# Binder substitutions against a MerR regulator

A lone phenylalanine sits on a strand in an arginine-rich site of the target, a DNA-binding transcriptional MerR regulator from Actinomycetes. All structures here are models, and every effect on binding is a computed estimate that no experiment has tested.

Target sequence: MRIGELARLAQLSPKAIRRYEALGLVAPERHSNGFREYDEHTVRLVREIRSLNRLGIPVEETRPFLDCLATGGEHVDDCPASLAEYQRTIDALTAEIDALTARRDALTDRLREAAHRHSSTRTLPWPTAVSALRPSSGGDGTTRPTERTPHKPTESKESR

Starting minibinder, 69 residues: NLSGLTPEQVRNDPRFRALARRFVRDLRSGAGGSPAAAYDAFMDALEELVDDDGIEAYDEAERVREEAQ

Here is the predicted structure of the unmutated complex.
């Protein structure tokens, strides 16, 4: 198949597929005339790289997963090197979550303080969203992180 | 940029047409080396004109190659 069909089947741009080739992660067959041709095995490999990259694994770091398949693994993660890469990516994501949580908490504290100043003025009550953060509403409690259930993505309507 | 264009829009785009004419010229003269090397150069230049989602531009380039053979 040609690169356009491969891109459609893999839901990737031809640019991304050409990058995977340049990194040596996939190798098209060269027809006897030297032109590139891709097979169904290449569709699988490109899809596996895409899936891993969507989890936060850099494309450059996907080689151990492809090597795992090449050595007879049924799954890209049947090998210890694959699991090590998962752990590195989990640790990086955990660090990012912690940093974002600290930023959100700092902003929440600023809003709470501002809302307290506004509720102390007699002339300018704050709009609905800020009113929910007034000091007398114990609902802003420091237990807020447990209320959110951060691992329930199905209906996360808070777009932050 | 050629991303998001229909096949007809790509075919008629002045930038695409310039690259296609260069490829055909190089193919006919042998200036690009092998036919495959000339096509690889065409694809590299085309890549600079697309972002993501430029599949139609790549399909049109393959049509040009098939017609020139």
């Amino acid at each position: 198949m040609r690169i356009g069909e491969l891109a459609r089947l893999a839901q990737l741009s031809p640019k991304a597929i050409r990058r995977y080739e340049a990194l040596g992660l996939v190798a098209p067959e060269r027809h006897s005339n030297g032109f590139r041709e891709y097979d169904e095995h290449t569709v699988r490999l490109v899809r596996e790289i895409r899936s891993l990259n969507r989890l936060g694994i850099p494309v450059e770091e996907t080689r151990p997963f492809l090597d795992c398949l090449a050595t007879g693994g049924e799954h890209v993660d049947d090998c210890p090197a694959s699991l090590a890469e998962y752990q590195r990516t989990i640790d990086a994501l955990t660090a990012e979550i912690d940093a974002l949580t600290a930023r959100r908490d700092a902003l929440t504290d600023r809003l709470r303080e501002a809302a307290h100043r506004h509720s102390s003025t007699r002339t300018l009550p704050w709009p609905t969203a800020v009113s929910a953060l007034r000091p007398s509403s114990g609902g802003d409690g420091t237990t807020r992180p447990t209320e959110r259930t951060p691992h329930k993505p199905t209906e996360s309507k808070e777009s932050r | 940029n050629l991303s998001g264009l229909t096949p007809e829009q790509v075919r008629n785009d002045p930038r695409f047409r310039a690259l296609a004419r260069r490829f055909v010229r190089d193919l006919r003269s042998g200036a690009g080396g092998s036919p495959a090397a000339a096509y690889d150069a065409f694809m590299d230049a085309l890549e600079e004109l697309v972002d993501d989602d430029g599949i139609e531009a790549y399909d049109e380039a393959e049509r040009v190659r098939e017609e020139a053979q």

The binder meets the site mainly through helices 3 and 4. Each variant is compared with its parent, the best design so far. Residues belong to the binder unless assigned to the target.

## 1. N12->R, P35->I, M43->L and R65->I

Together these substitutions rank level with the parent. On helix 4, I65 keeps the contact with target F35 and removes a positive charge near target R2. On helix 3, I35 reaches target N33 and L43 only grazes the site, while R12 on helix 1 makes no lasting contact. None is kept.

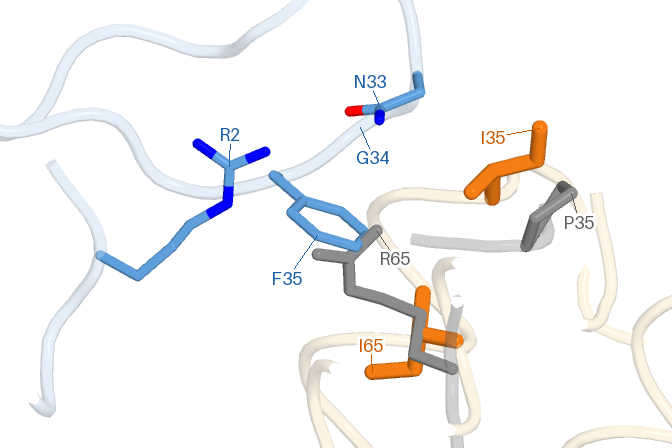
R65->I and P35->I near target R2, N33, G34 and F35, with old side chains gray, new ones orange and target residues blue. Each close-up shows one of several predicted models, with close polar atoms joined by dashes; the text follows the consensus of the predictions, so the two can differ.

## 2. D44->N and D59->S

This pair ranks far lower. In the parent, D44 on helix 3 forms a salt bridge with target R18, and D59 on helix 4 with target R8. The variant has no reliable placement, plausibly because neutral side chains cannot balance those arginines.

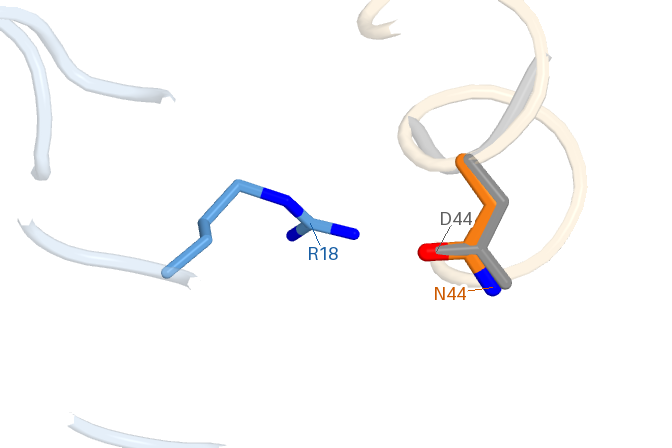
D44->N beside target R18, overlaid on the parent's pose.

## 3. A36->M

Methionine here ranks lower. A36 on helix 3 rests against target G34, where a longer side chain may fit poorly in this parent. The variant's docking is too uncertain to show new contacts.

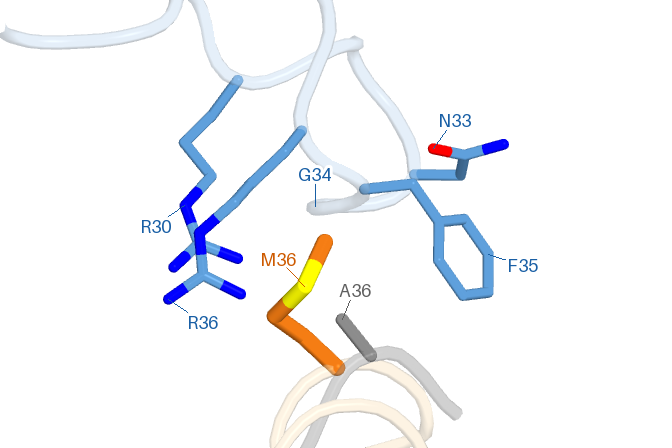
A36->M on the parent's pose, with target R30, N33, G34, F35 and R36.

## 4. D59->E and R65->I

The ranking hardly moves, and the parent stays. E59 preserves the salt bridge to target R8, and I65 still lies against target F35. Y39 gains contact with target R36, while E47 loses its backbone hydrogen bond to target K15, so gains and losses may cancel.

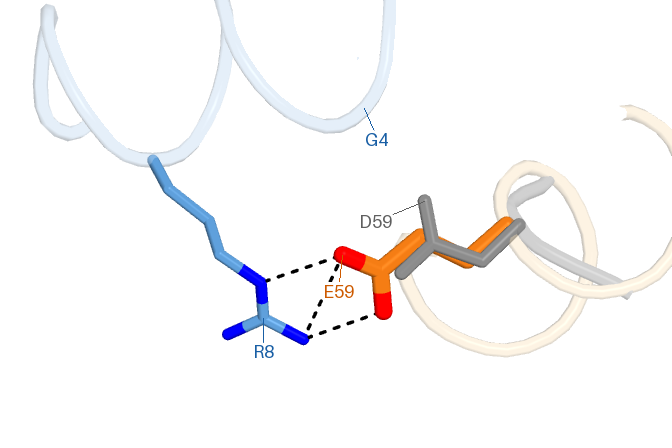
D59->E beside target G4 and R8.

## 5. Y39->L, D44->W, E47->D and E62->V

The variant ranks far lower and cannot be placed with confidence. In the parent, Y39 touches target F35, D44 and E47 pair with target R18, and E62 lies against target R2. Replacing acids with hydrophobic groups beside arginines is a likely cost, though no single substitution can be blamed.

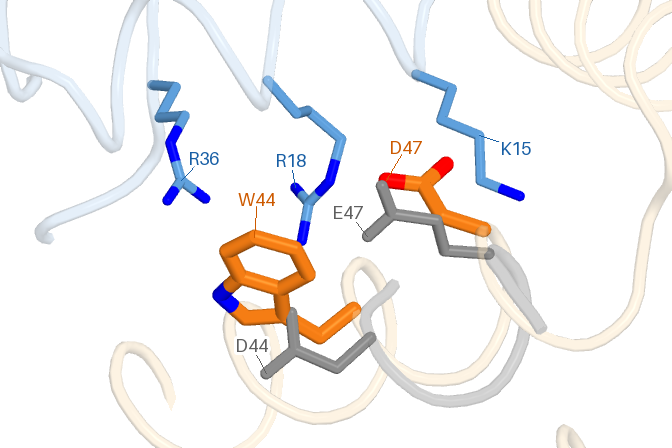
D44->W and E47->D on the parent's pose, with target K15, R18 and R36.

## 6. E47->D

On its own, this substitution ranks higher and is carried forward. The shorter acid on helix 3 retains the backbone hydrogen bond to target K15 and the salt bridge to target R18. Both D47 and M43 now pack against that arginine, suggesting a snugger fit around it.

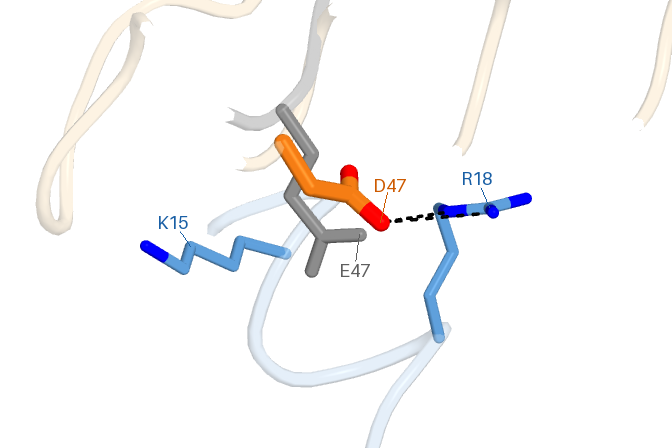
E47->D with target K15 and R18.

## 7. A36->R

Arginine ranks lower than the parent's alanine. A36 nestles against target G34 and F35, whereas its replacement brings a positive charge close to target R30. Repulsion probably adds to the difficulty of housing a long side chain here.

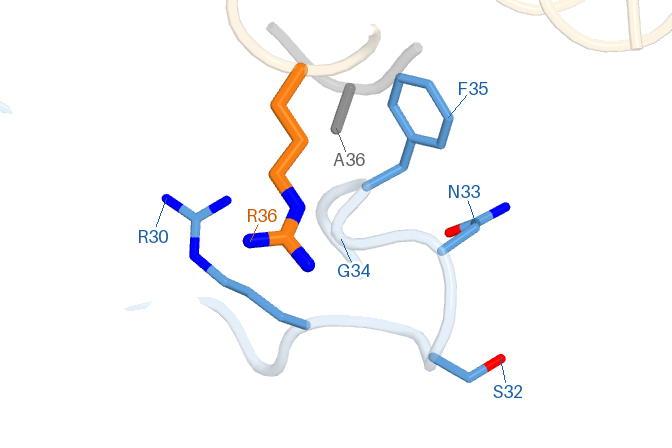
A36->R among target R30, S32, N33, G34 and F35.

## 8. D59->Q

With glutamine, the design ranks far lower. The salt bridge to target R8 disappears, and Q59 finds no stable partner. I55 also loses its packing against target G4, A7 and R8, which suggests that the acid holds this stretch of helix 4 in place.

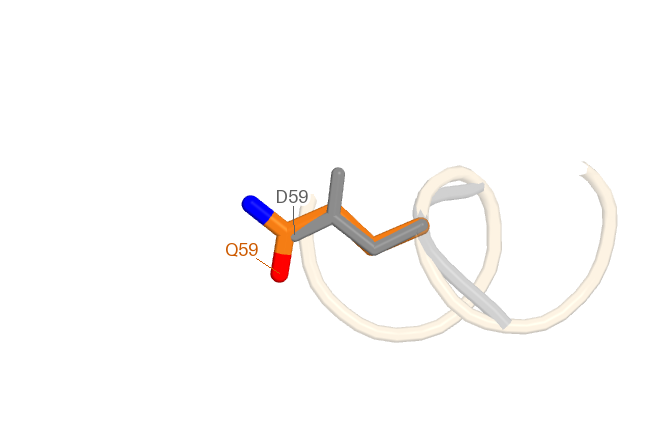
D59->Q with the parent overlaid on the variant's pose and no target residue near enough to draw.

## 9. D51->E

This variant ranks higher and becomes the parent. D51, in the loop between helices 3 and 4, only brushes target K15, and E51 has no persistent contact. The contacts do not explain the gain.

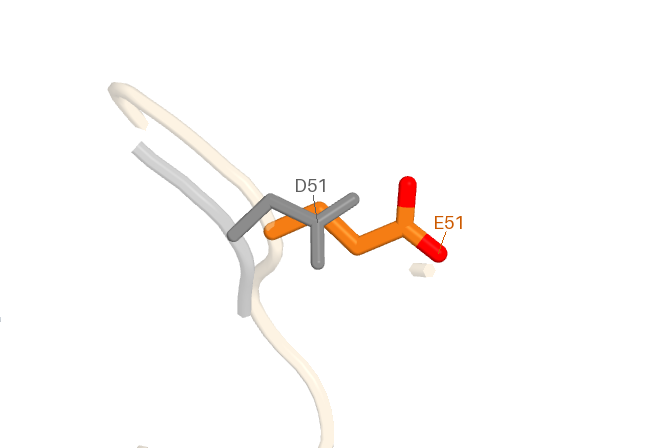
D51->E, with no target residue within drawing range.

## 10. A36->I and M43->L

These helix 3 substitutions rank far lower. I36 touches target F35 as well as G34, and L43 packs against target R18 as methionine does. D52 gains a backbone hydrogen bond to target S13, while Y58 leaves target I3. Crowding at position 36 is possible, but the contacts give no clear cause.

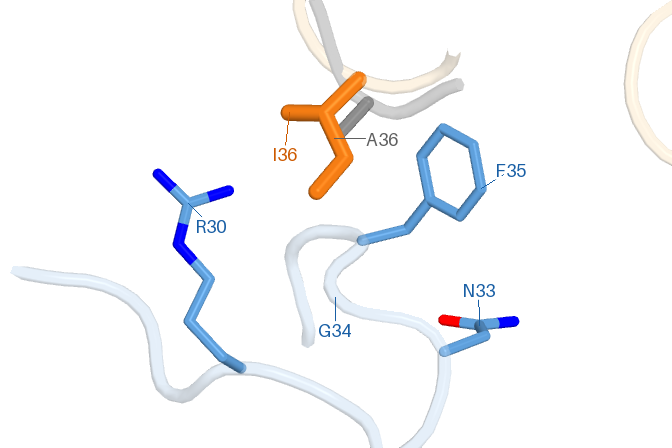
A36->I near target R30, N33, G34 and F35.

## 11. R65->I

Alone, this substitution leaves the ranking essentially unchanged and is not kept. Isoleucine maintains the packing against target F35 without placing a like charge near target R2. P35 and Q69 also reach target N33, and Y39 reaches target R36, to no evident benefit.

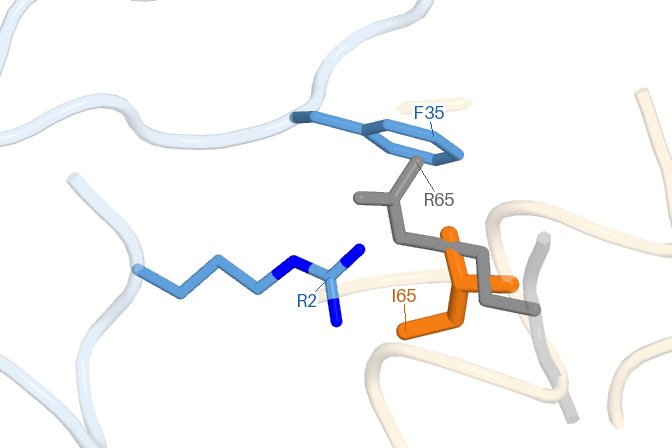
R65->I with target R2 and F35.

## 12. D59->E and R65->I

On the current parent, the pair ranks higher and is adopted. E59 keeps the bridge to target R8 and adds packing against target G4. E62 joins I65 on target F35 but gives up a salt bridge to target R2, and Y58 trades target I3 for R18.

The same pair makes little difference in variant 4, so its value appears to depend on D47, E51 or both. Since R65->I alone changes little, the longer acid probably contributes.

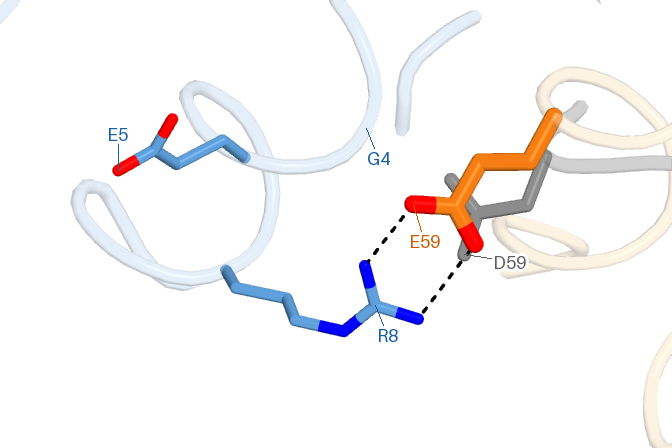
D59->E alongside target G4, E5 and R8.

## 13. M43->H and E59->D

This combination ranks lower. H43 still contacts target R18, and D59 still pairs with target R8, but position 59 no longer packs against target G4. Y58 and E62 revert to their earlier partners. Either the shorter acid or the more polar histidine could be responsible.

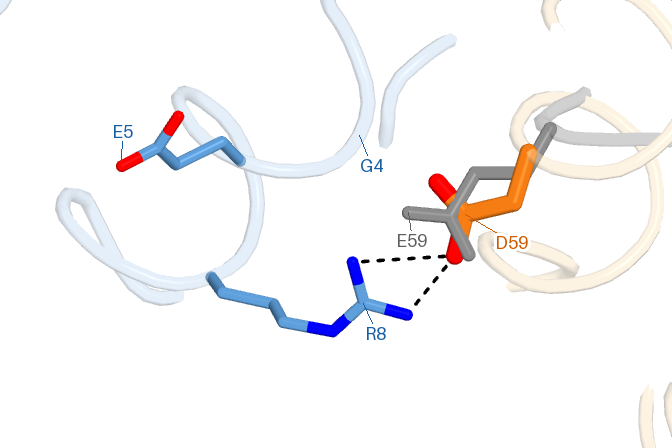
E59->D alongside target G4, E5 and R8.

## 14. I55->S

Serine ranks far lower. I55 on helix 4 covers a patch formed by target G4, A7, R8 and P14, of which S55 reaches only the proline. The binder shifts, and D40 loses its bridge to target R36. The isoleucine appears to be a hydrophobic anchor for the whole pose.

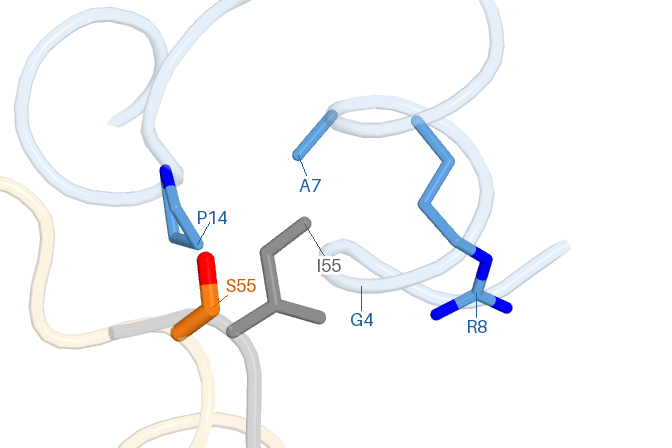
I55->S facing target G4, A7, R8 and P14.

## 15. S29->A, A36->I, Y39->V and M43->L

The set ranks higher, and all four substitutions are carried forward. V39 keeps tyrosine's contact with target G34 but not F35, I36 only skims target R30, H31 and G34, and L43 stays on target R18. Q69 gains a hydrogen bond to the backbone of target N33. Position 29 on helix 2 has no steady contact before or after.

A36->I and M43->L rank far lower in variant 10. The smaller V39 may make room for them, although A29 and the changed parent could also matter.

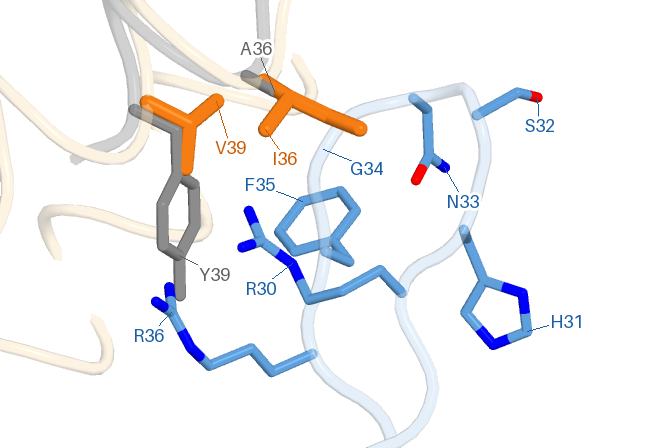
Y39->V and A36->I along target residues R30 through R36.

## 16. I36->A and I55->V

These smaller side chains rank lower. V55 holds target G4 and P14 but loses target A7 and R8, while position 36 makes only glancing contact either way. Incomplete coverage at position 55 is the likelier cause, though it is not isolated.

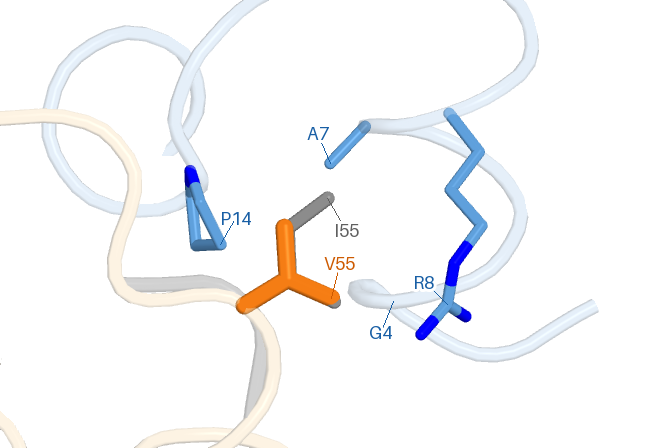
I55->V facing target G4, A7, R8 and P14.

## 17. P35->I and I55->P

The result ranks far lower, with no dependable binding pose. In the parent, P35 rests on target S32 and N33, and I55 fills its patch. Proline lacks a backbone amide hydrogen, so at position 55 it may distort helix 4 as well as remove that packing.

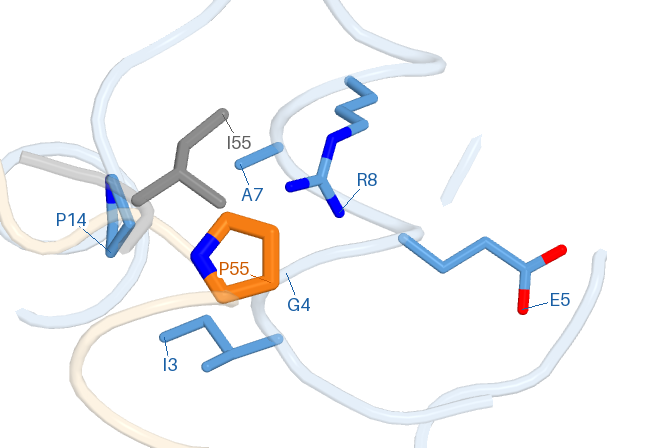
I55->P on the parent's pose, with target I3, G4, E5, A7, R8 and P14.

## 18. D47->Q and D52->S

Without these acids, the design ranks far lower. Q47 offers target R18 a hydrogen bond in place of a salt bridge. L43 loses contact with that arginine, and V50 loses its backbone hydrogen bond to target K15. Loop position 52 only grazes target S13 in both designs, which points toward position 47, though the overall loss of negative charge may contribute.

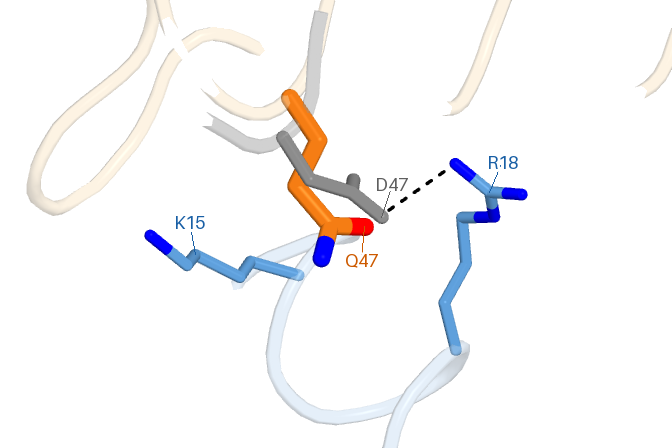
D47->Q with target K15 and R18.

## What the target wants

Variant 15 is the best design and ranks far higher than the start, with a confidently predicted interface. It carries S29->A, A36->I, Y39->V, M43->L, E47->D, D51->E, D59->E and R65->I.

Final sequence: NLSGLTPEQVRNDPRFRALARRFVRDLRAGAGGSPIAAVDAFLDALDELVEDDGIEAYEEAERVIEEAQ

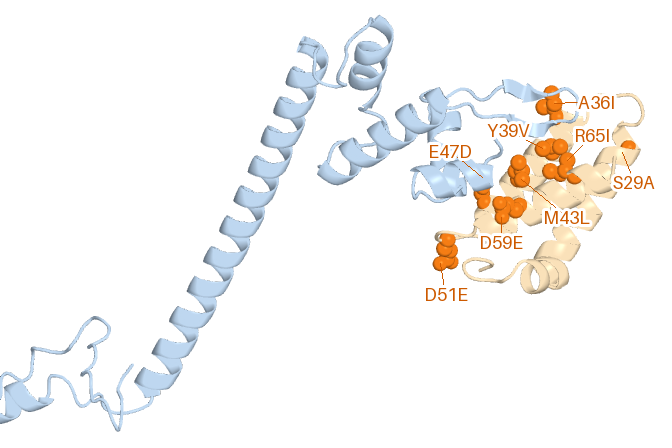
The final complex, with the target pale blue, the binder pale orange and side chains that differ from the start as orange spheres.

The predictions favor a hydrophobic anchor flanked by acids. Isoleucine at position 55 covers target G4, A7, R8 and P14. An acid at 59, glutamate in the final context, pairs with target R8. Aspartate is preferred at 47, where it joins D44 on target R18, and D47 and V50 make backbone hydrogen bonds to target K15. D40 bridges target R30 and R36, and E62 bridges target R2, though neither is tested alone.

Nonpolar packing completes the modeled interface, with L43 on target R18, V39 on target G34 and I65 on target F35. The predictions argue against neutralizing the interface acids, shrinking I55 or replacing it with proline, and putting a positive charge near target R30. Extra bulk at position 36 is favored only in a combination that also has a smaller residue at 39, so those positions are best varied together.